# Designing a minibinder for an Immunity protein 35 domain

The target is an Immunity protein 35 domain-containing protein from Burkholderiales.

Target sequence: MTTQHTADEAVQAYLRRLEQAMDNFGSALPVNANRPPHQLAITSIDEHDFGWVYFYDSAEYVKTGDFLHSLAGNAPVIVDRTTCKLYSCGTAHPVEYYVEEFRKGVRRPL

Starting binder: MKTDLEIFKKLFSEFIQYVDDPDLIDLLEEIEKEFSKENPDEEKLLEIIEEFKEKTSDSPIAQAFVNALYQLLQEIKKKKN

Computed backbone of the complex, before any changes:
């Protein structure tokens, strides 16, 4: 509760920042003038010895394949249990690849 | 495509605070140059955007920017049809 609770709060804060970036970019296009703000929600959490992997998706557009509503970089977030720092997985490989890079210490925090 | 150039410039201005790599800035300037032409080449724009996407695959904010660029291209295609 306390440790994962802190991780939840860090991930939620990150998702709020990502939503704001997505909204800021979208606002440049007139077609988006009346679209609601992006909402991202955690969909699952995998626990490991090092911490957690958080998966997320669009709360309003839960349909895969909808190009206009697809998430930018469908990339899970790693939370380090000892530092509470966040690390993004990339989009080019399976999640397991990025977890291994994190364990090796070669990824930089968000 | 003056309106399209203005939209791209706004996207670029919102995104630039996240970029310090000269090679990425060069790609964004190539896109801007293409939008400044009287008759921009959409296939060339797509190629440059794809290169940018590949080079920024580890950045969710960059991927959000890429998605906005794809949406801009889709809106341009709609105007032609």
């Amino acid at each position: 509760m306390t440790t994962q609770h802190t991780a939840d709060e860090a991930v939620q804060a990150y998702l709020r920042r990502l939503e704001q970036a997505m909204d800021n970019f979208g606002s440049a296009l007139p077609v988006n003038a009346n679209r609601p703000p992006h909402q991202l929600a955690i969909t699952s959490i995998d626990e490991h010895d090092f911490g957690w992997v958080y998966f997320y998706d669009s709360a309003e557009y839960v349909k895969t394949g909808d190009f206009l509503h697809s998430l930018a970089g469908n990339a899970p977030v790693i939370v380090d249990r000892t530092t509470c720092k966040l690390y993004s997985c990339g989009t080019a490989h399976p999640v397991e690849y990025y977890v291994e890079e994190f364990r090796k210490g070669v990824r930089r925090p968000l | 495509m003056k309106t399209d150039l203005e939209i791209f410039k706004k996207l670029f201005s919102e995104f630039i605070q996240y970029v310090d790599d000269p090679d990425l800035i060069d790609l964004l300037e190539e896109i801007e140059k293409e939008f400044s032409k009287e008759n921009p080449d959409e296939e060339k724009l797509l190629e440059i955007i794809e290169e940018f996407k590949e080079k920024t695959s580890d950045s969710p904010i960059a991927q959000a920017f890429v998605n906005a660029l794809y949406q801009l291209l889709q809106e341009i295609k709609k105007k032609k049809n």

All structures and binding effects described here come from prediction rather than measurement.

## The faces of binder helices 1 and 4

Is the binder mutant with p.Ile7Leu, p.Leu11Tyr, p.Ile61Val and p.Gln71Asn an upgrade?

Result: No, a large predicted downgrade. The original residues meet target Ala21, Phe25 and Ala28 through Pro30, with Gln71 hydrogen-bonding to target Asn32. The mutant cannot be placed reliably, so the cause is unclear.

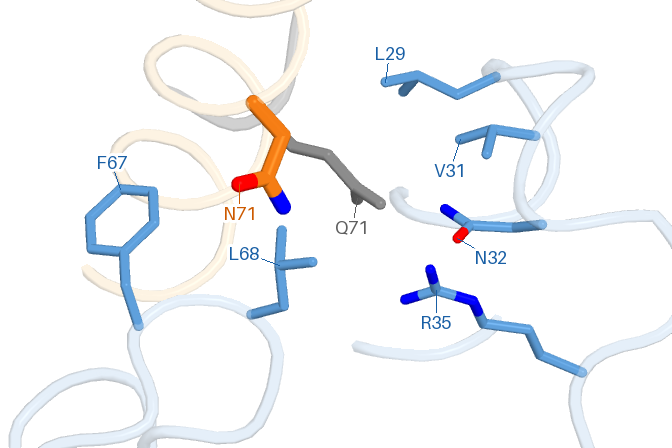
Substitution p.Gln71Asn overlaid on the earlier pose near target Leu29 and Asn32, with the old side chain gray, the new one orange and target residues blue. In every panel, a dashed line is a polar contact in that particular model; the text counts only contacts that most of the models share.

What do p.Ile7Met, p.Phe15Glu, p.Gln63Asn and p.Gln71Asn do to the interaction?

Result: They are predicted to loosen it greatly. No dependable pose emerges. Replacing binder Phe15 with a charge beside target Phe25 may be costly, as may shortening Gln71, but neither is tested alone.

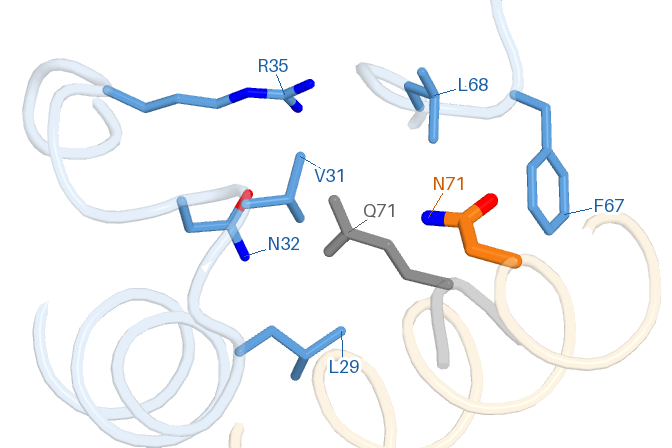
Substitution p.Gln71Asn overlaid on the earlier pose near target Val31, Asn32 and Arg35.

Is binding better after p.Ala64Gly?

Result: No, it is predicted to be much worse. Binder Ala64 rests against target Met22 and Phe25, which glycine hardly reaches. The methyl group probably fills useful space, and glycine also tends to destabilize helices.

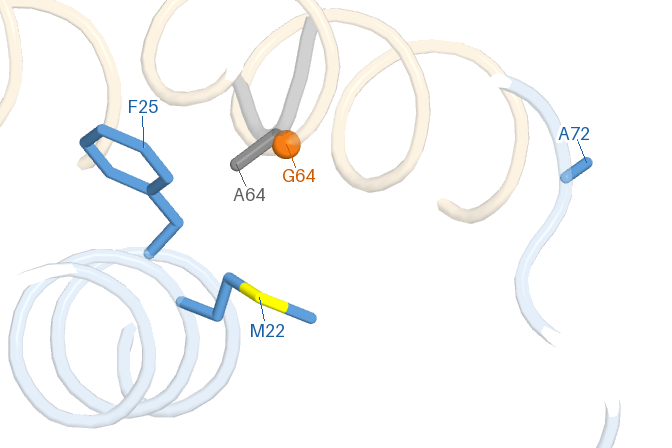
Substitution p.Ala64Gly beside target Met22 and Phe25.

## The polar contacts around target Gly73 and Arg107

Do p.Lys53Gln and p.Asn67Gln strengthen, weaken or preserve binding?

Result: They strengthen it, by this prediction, and the mutant becomes the current lead. On helix 3, Lys53 had no steady partner, whereas Gln53 hydrogen-bonds to target Thr91 and the Gly73 backbone. On helix 4, Asn67 only grazed target Ala72, whereas the longer Gln67 reaches target Met22 and also bonds to the Gly73 backbone. Glutamine's reach and neutral amide seem to suit this loop.

The pose also shifts. Binder Glu50 and Glu54 gain target Ala92 and Tyr98, respectively, while Ser57 loses its backbone pairing with target Thr91 and Asp58 its salt bridge to target Arg107.

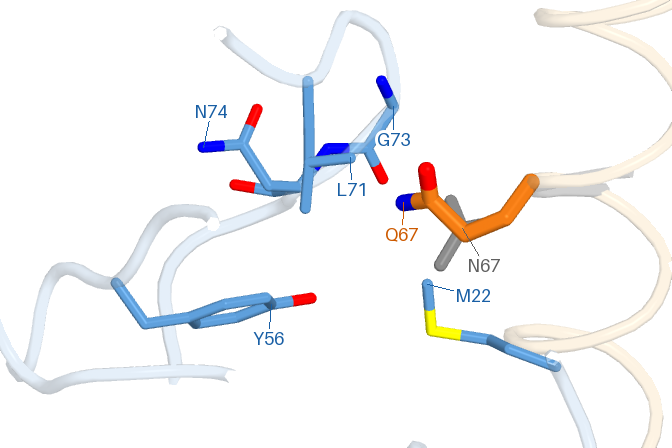
Substitution p.Asn67Gln near target Met22 and Gly73, with the old binder overlaid on the new pose.

Does p.Ser57Arg reduce the binder's affinity?

Result: Yes, the predicted reduction is large. Ser57, in the loop before helix 4, nestles against target Ser88 and hydrogen-bonds to target Arg107. The mutant's placement is uncertain, but a long, positive side chain plausibly fits poorly beside target Arg107 and Arg108.

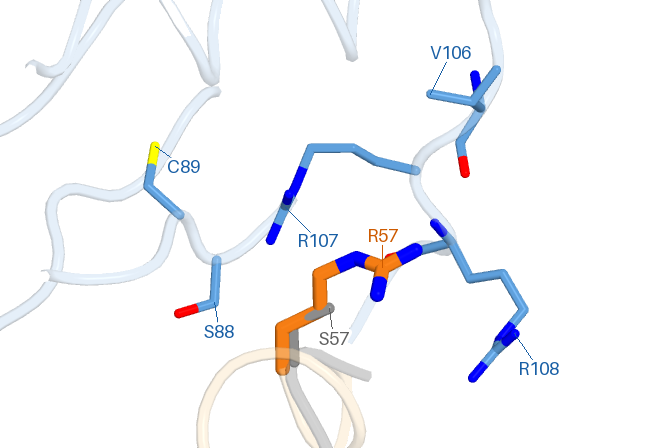
Substitution p.Ser57Arg overlaid on the earlier pose near target Ser88, Arg107 and Arg108.

## The target helix bearing Phe25, and its surroundings

Relative to the current lead, is a mutant with p.Asp4Asn, p.Glu14Gly, p.Pro60Ala and p.Ala68Ile a tighter or looser binder?

Result: Tighter, as modelled, so all four are carried forward. Binder Ala68 met only target Phe25, while Ile68 also covers Met22, Gly26 and Leu29. Gly14 largely gives up target Phe25, Ala60 keeps target Tyr14 but loses Leu110, and position 4 still has no steady contact. Elsewhere, binder Gln67 and Gln71 gain hydrogen bonds to target Tyr56 and His38, respectively. Isoleucine's wider nonpolar coverage is an attractive explanation, though its share cannot be separated.

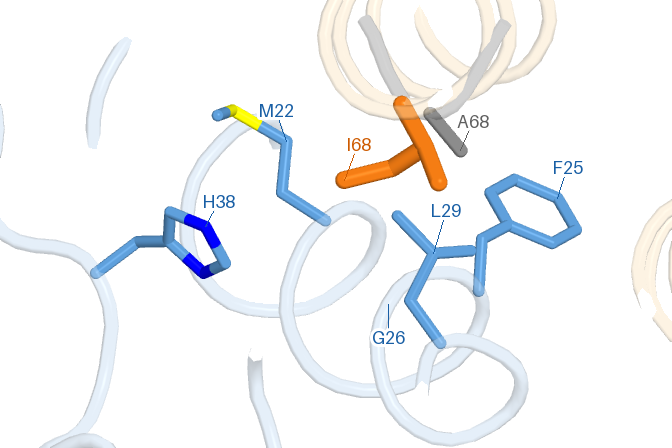
Substitution p.Ala68Ile among target Met22, Phe25, Gly26 and Leu29.

Do p.Lys10Tyr, p.Gln53Tyr, p.Ser57Tyr and p.Ala64Ile make an upgrade?

Result: No, a steep predicted downgrade. The model finds no convincing arrangement. Binder Ala64 sat closely among target Leu18, Ala21, Met22 and Phe25, so isoleucine may crowd it. Tyrosines could also disrupt the hydrogen bonds made by binder Gln53 and Ser57.

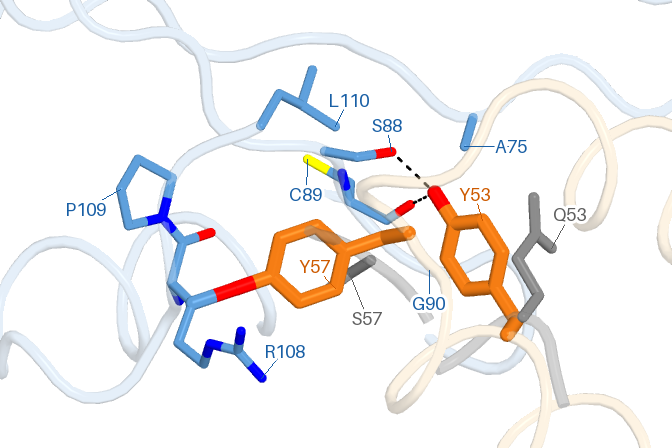
Substitutions p.Gln53Tyr and p.Ser57Tyr with target Ser88, Gly90 and Arg108.

How do p.Ser59Val and p.Tyr70Leu affect the interaction?

Result: They loosen it sharply in the prediction. Binder Ser59 only brushed target Leu110, but Tyr70 lay against target Ala72 and Gly73 and hydrogen-bonded to Thr91. Leucine offers neither ring nor hydroxyl, a possible cause that the unreliable pose cannot confirm.

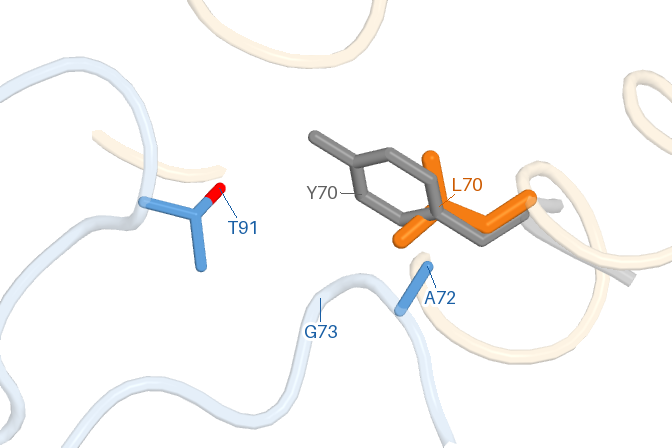
Substitution p.Tyr70Leu overlaid on the earlier pose near target Ala72, Gly73 and Thr91.

Is binding better after p.Phe15Ile, or not?

Result: Better, according to the model, and this becomes the current lead. Both side chains contact target Phe25, so an aromatic partner appears unnecessary at this helix 1 position. Binder Ile7 regains target Ala28 and Ser57 regains target Ser88, while Ala64 loses target Leu18 and Phe25. The smaller residue may let the helices settle differently, but the contacts give no clear explanation.

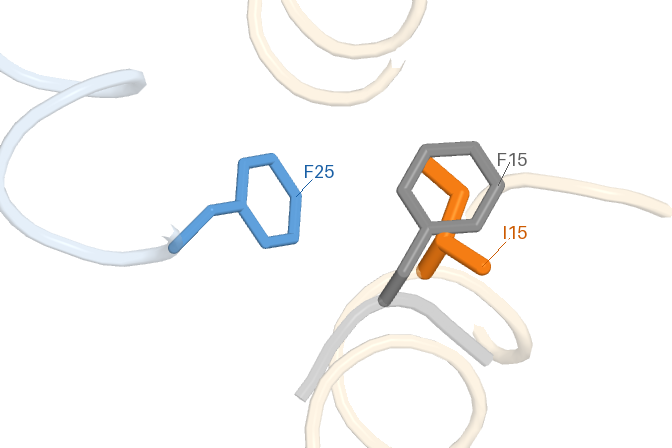
Substitution p.Phe15Ile beside target Phe25.

## The binder loop and its flanking helices

What is your best estimate for p.Ile15Met, p.Gln53Met, p.Ala60Val and p.Glu75Pro: stronger, weaker or preserved binding?

Result: Much weaker, by the computed estimate. Binder Met15 keeps target Phe25, and Val60 adds target Arg17 and Leu18. However, Met53 cannot make glutamine's hydrogen bonds, Pro75 loses target Val31 and may distort helix 4, and Glu54 leaves target Tyr98. These losses presumably outweigh the added nonpolar contact.

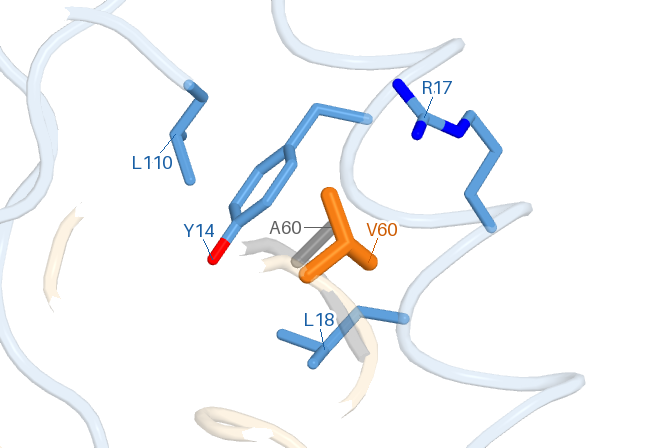
Substitution p.Ala60Val near target Tyr14, Arg17 and Leu18.

Do p.Ser57Pro and p.Tyr70Phe reduce affinity?

Result: Yes, predicted affinity falls. Binder Pro57 loses serine's hold on target Ser88 and Arg107 and only skims Arg108. Phe70 retains target Ala72 and Gly73 but cannot bond to Thr91. Each substitution removes a hydroxyl, and either could account for the decline.

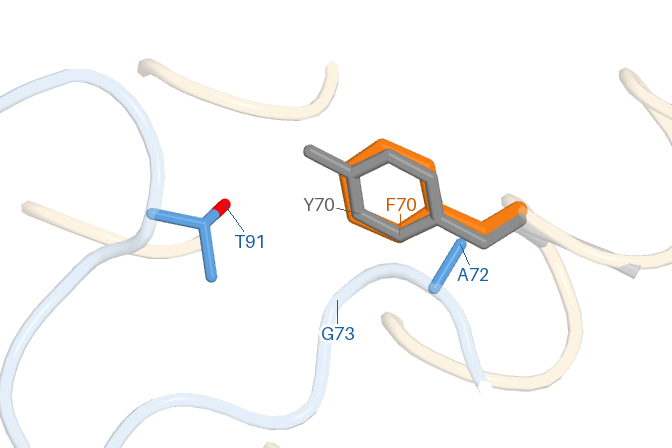
Substitution p.Tyr70Phe near target Ala72, Gly73 and Thr91.

With p.Gly14Glu, p.Ile15Phe, p.Ser57Thr and p.Gln67Asn, does the binder hold more tightly or loosely than the current lead?

Result: Far more loosely, in the model. Binder Glu14 gains target Asn24 and Phe25, and Phe15 keeps target Phe25. Thr57, despite its hydroxyl, loses the bond to target Arg107. The shorter Asn67 bonds to the target Ala72 backbone but gives up Gly73, Asn74 and Tyr56. Side-chain shape and reach seem to matter even when the polar group is conserved.

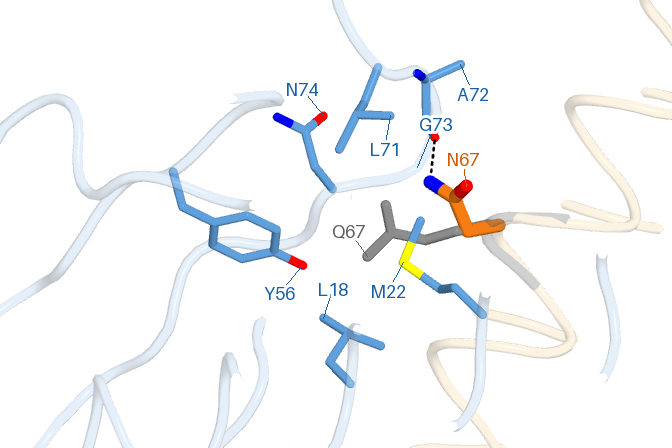
Substitution p.Gln67Asn near target Met22, Tyr56 and Ala72 through Asn74.

Is the combination of p.Ser57Asp, p.Asp58Pro, p.Gln63Glu and p.Ile68Ala an upgrade?

Result: No, a major predicted downgrade. The salt bridge to target Arg108 passes from binder position 58 to Asp57, and Glu63 gains a hydrogen bond to target Ser88. Meanwhile, Ala68 surrenders most of isoleucine's nonpolar coverage, and binder Gln71 loses target His38. The new polar contacts apparently do not compensate.

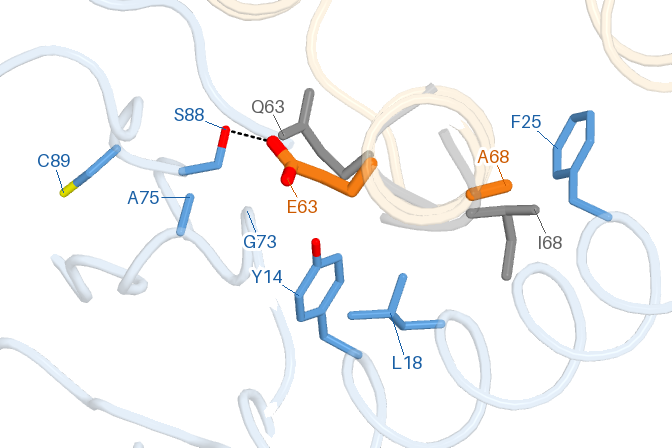
Substitutions p.Gln63Glu and p.Ile68Ala with target Leu18, Phe25 and Ser88.

## Helix 4 and its neighbors across the interface

What happens to the interaction with p.Glu50Gln, p.Ala60Gln, p.Ile68Lys and p.Gln74Met?

Result: It is predicted to loosen severely. There is no trustworthy pose to inspect. Binder Lys68 would bring a charge to the nonpolar patch around target Met22, Phe25 and Leu29, making it one suspect. Positions 50 and 60, previously against target Ala92 and Tyr14, could also contribute.

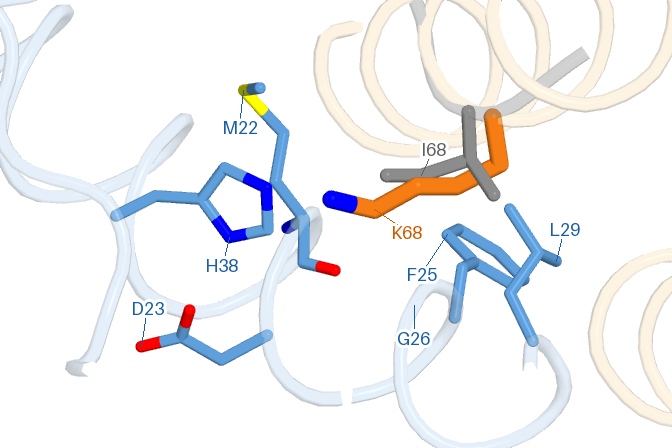
Substitution p.Ile68Lys overlaid on the earlier pose near target Met22, Phe25 and Leu29.

Does binding improve after p.Gln17Gly and p.Gln63Glu?

Result: No, it is computed to be far worse. Binder Glu63 again hydrogen-bonds to target Ser88, which glutamine only grazed, while Ser57 loses its contact there. Position 17 has no steady target contact either way. Glycine might weaken helix 1, or the new charge might be poorly accommodated; contacts alone do not explain so large a drop.

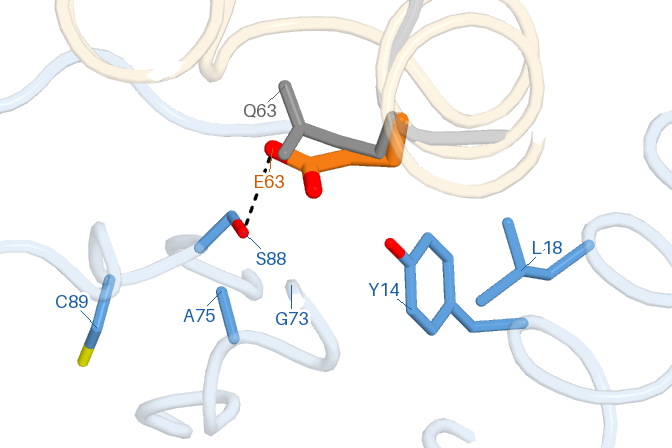
Substitution p.Gln63Glu near target Tyr14, Leu18 and Ser88.

Would you expect p.Gln53Met, p.Ala64Val, p.Leu72Gln and p.Glu75Asn to strengthen, weaken or preserve binding?

Result: They weaken it greatly, by this prediction. The complex has no well-defined arrangement. Methionine again removes the hydrogen-bonding group at binder position 53, and valine adds bulk against target Ala21 and Met22. Smaller and larger replacements for Ala64 have now all fared badly, suggesting a close fit, though only glycine was tested alone.

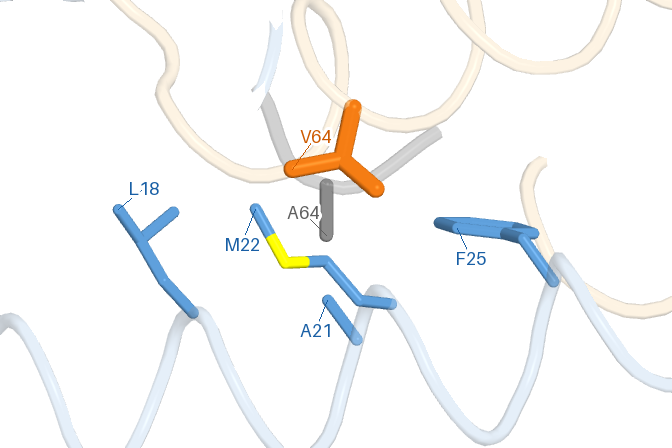
Substitution p.Ala64Val near target Leu18, Ala21, Met22 and Phe25.

Do p.Lys10Arg and p.Phe65Leu lower affinity?

Result: Yes, modelled affinity drops sharply. Binder Arg10 still meets target Ala28, and Leu65 still meets target Phe25, so the contacts leave this unexplained. The Phe65 ring may provide a fit or internal support that leucine lacks.

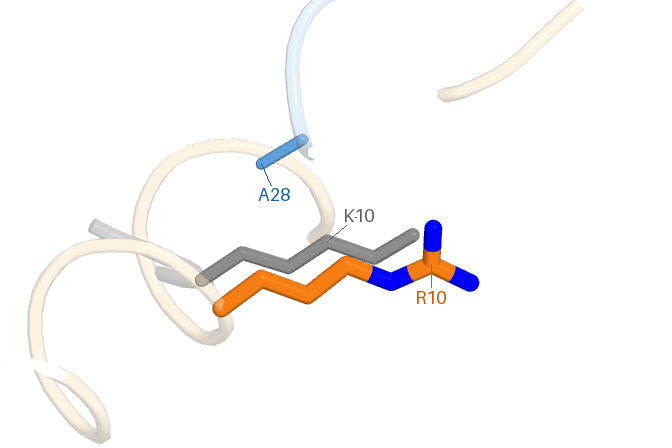
Substitution p.Lys10Arg beside target Ala28.

Against the current lead, is a mutant with p.Lys10Met, p.Glu54Tyr, p.Ile61Tyr and p.Gln71Tyr tighter or looser?

Result: Much looser, as predicted by the model. Binder Met10 keeps target Ala28, and Tyr61 adds target Ala21. Tyr54 replaces a like-charge encounter with target Glu101 with a hydrogen bond, but forfeits the Arg107 salt bridge and Tyr98 hydrogen bond. Tyr71 trades bonds to target Asn32 and His38 for contact with Pro36 and Leu71. The rings seem a poor exchange for those polar links.

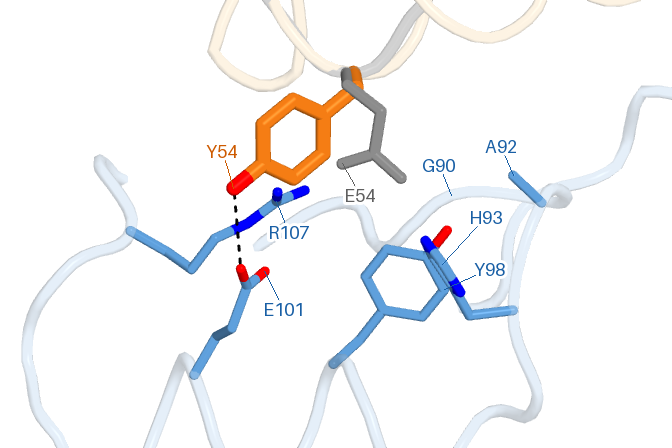
Substitution p.Glu54Tyr near target Tyr98, Glu101 and Arg107.

## What this target wants from a binder

The best design carries p.Asp4Asn, p.Glu14Gly, p.Phe15Ile, p.Lys53Gln, p.Pro60Ala, p.Asn67Gln and p.Ala68Ile. It is predicted to bind far better than the start, with a confidently modelled interface.

Final binder: MKTNLEIFKKLFSGIIQYVDDPDLIDLLEEIEKEFSKENPDEEKLLEIIEEFQEKTSDSAIAQAFVQILYQLLQEIKKKKN

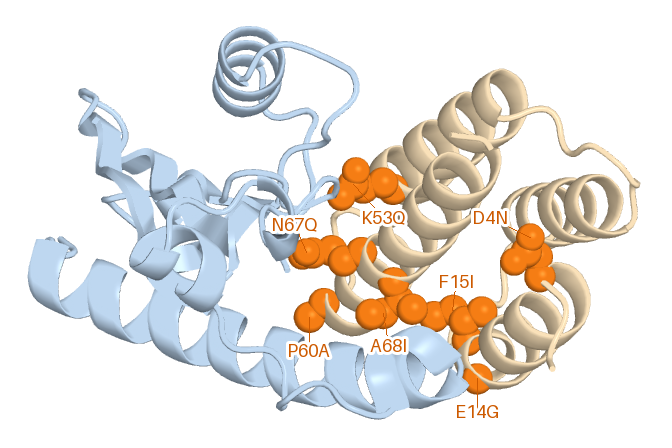
The final complex, with the target pale blue, the binder pale orange and side chains that differ from the start shown as orange spheres.

The predictions favor nonpolar coverage of the target surface from Ala21 to Pro30, centered on Phe25. Binder Ile7, Leu11, Ile15, Ile61, Phe65 and Ile68 provide it, with a small alanine at position 64.

Alongside that patch, they favor polar side chains of the right length. Binder Gln53 and Tyr70 bond to target Thr91, and Gln53 also to the Gly73 backbone. Gln67 reaches target Tyr56, and Gln71 reaches target Asn32 and His38. Binder Glu54 and Asp58 pair with target Arg107 and Arg108, respectively, while the compact Ser57 bonds to Arg107.

They disfavor replacing binder Ser57, resizing Ala64, putting charges at positions 15 or 68, and trading hydrogen bonds for bulk. The firmest lessons are isoleucine over phenylalanine at 15, serine over arginine at 57 and alanine over glycine at 64; the rest are inferred from contacts and combined substitutions.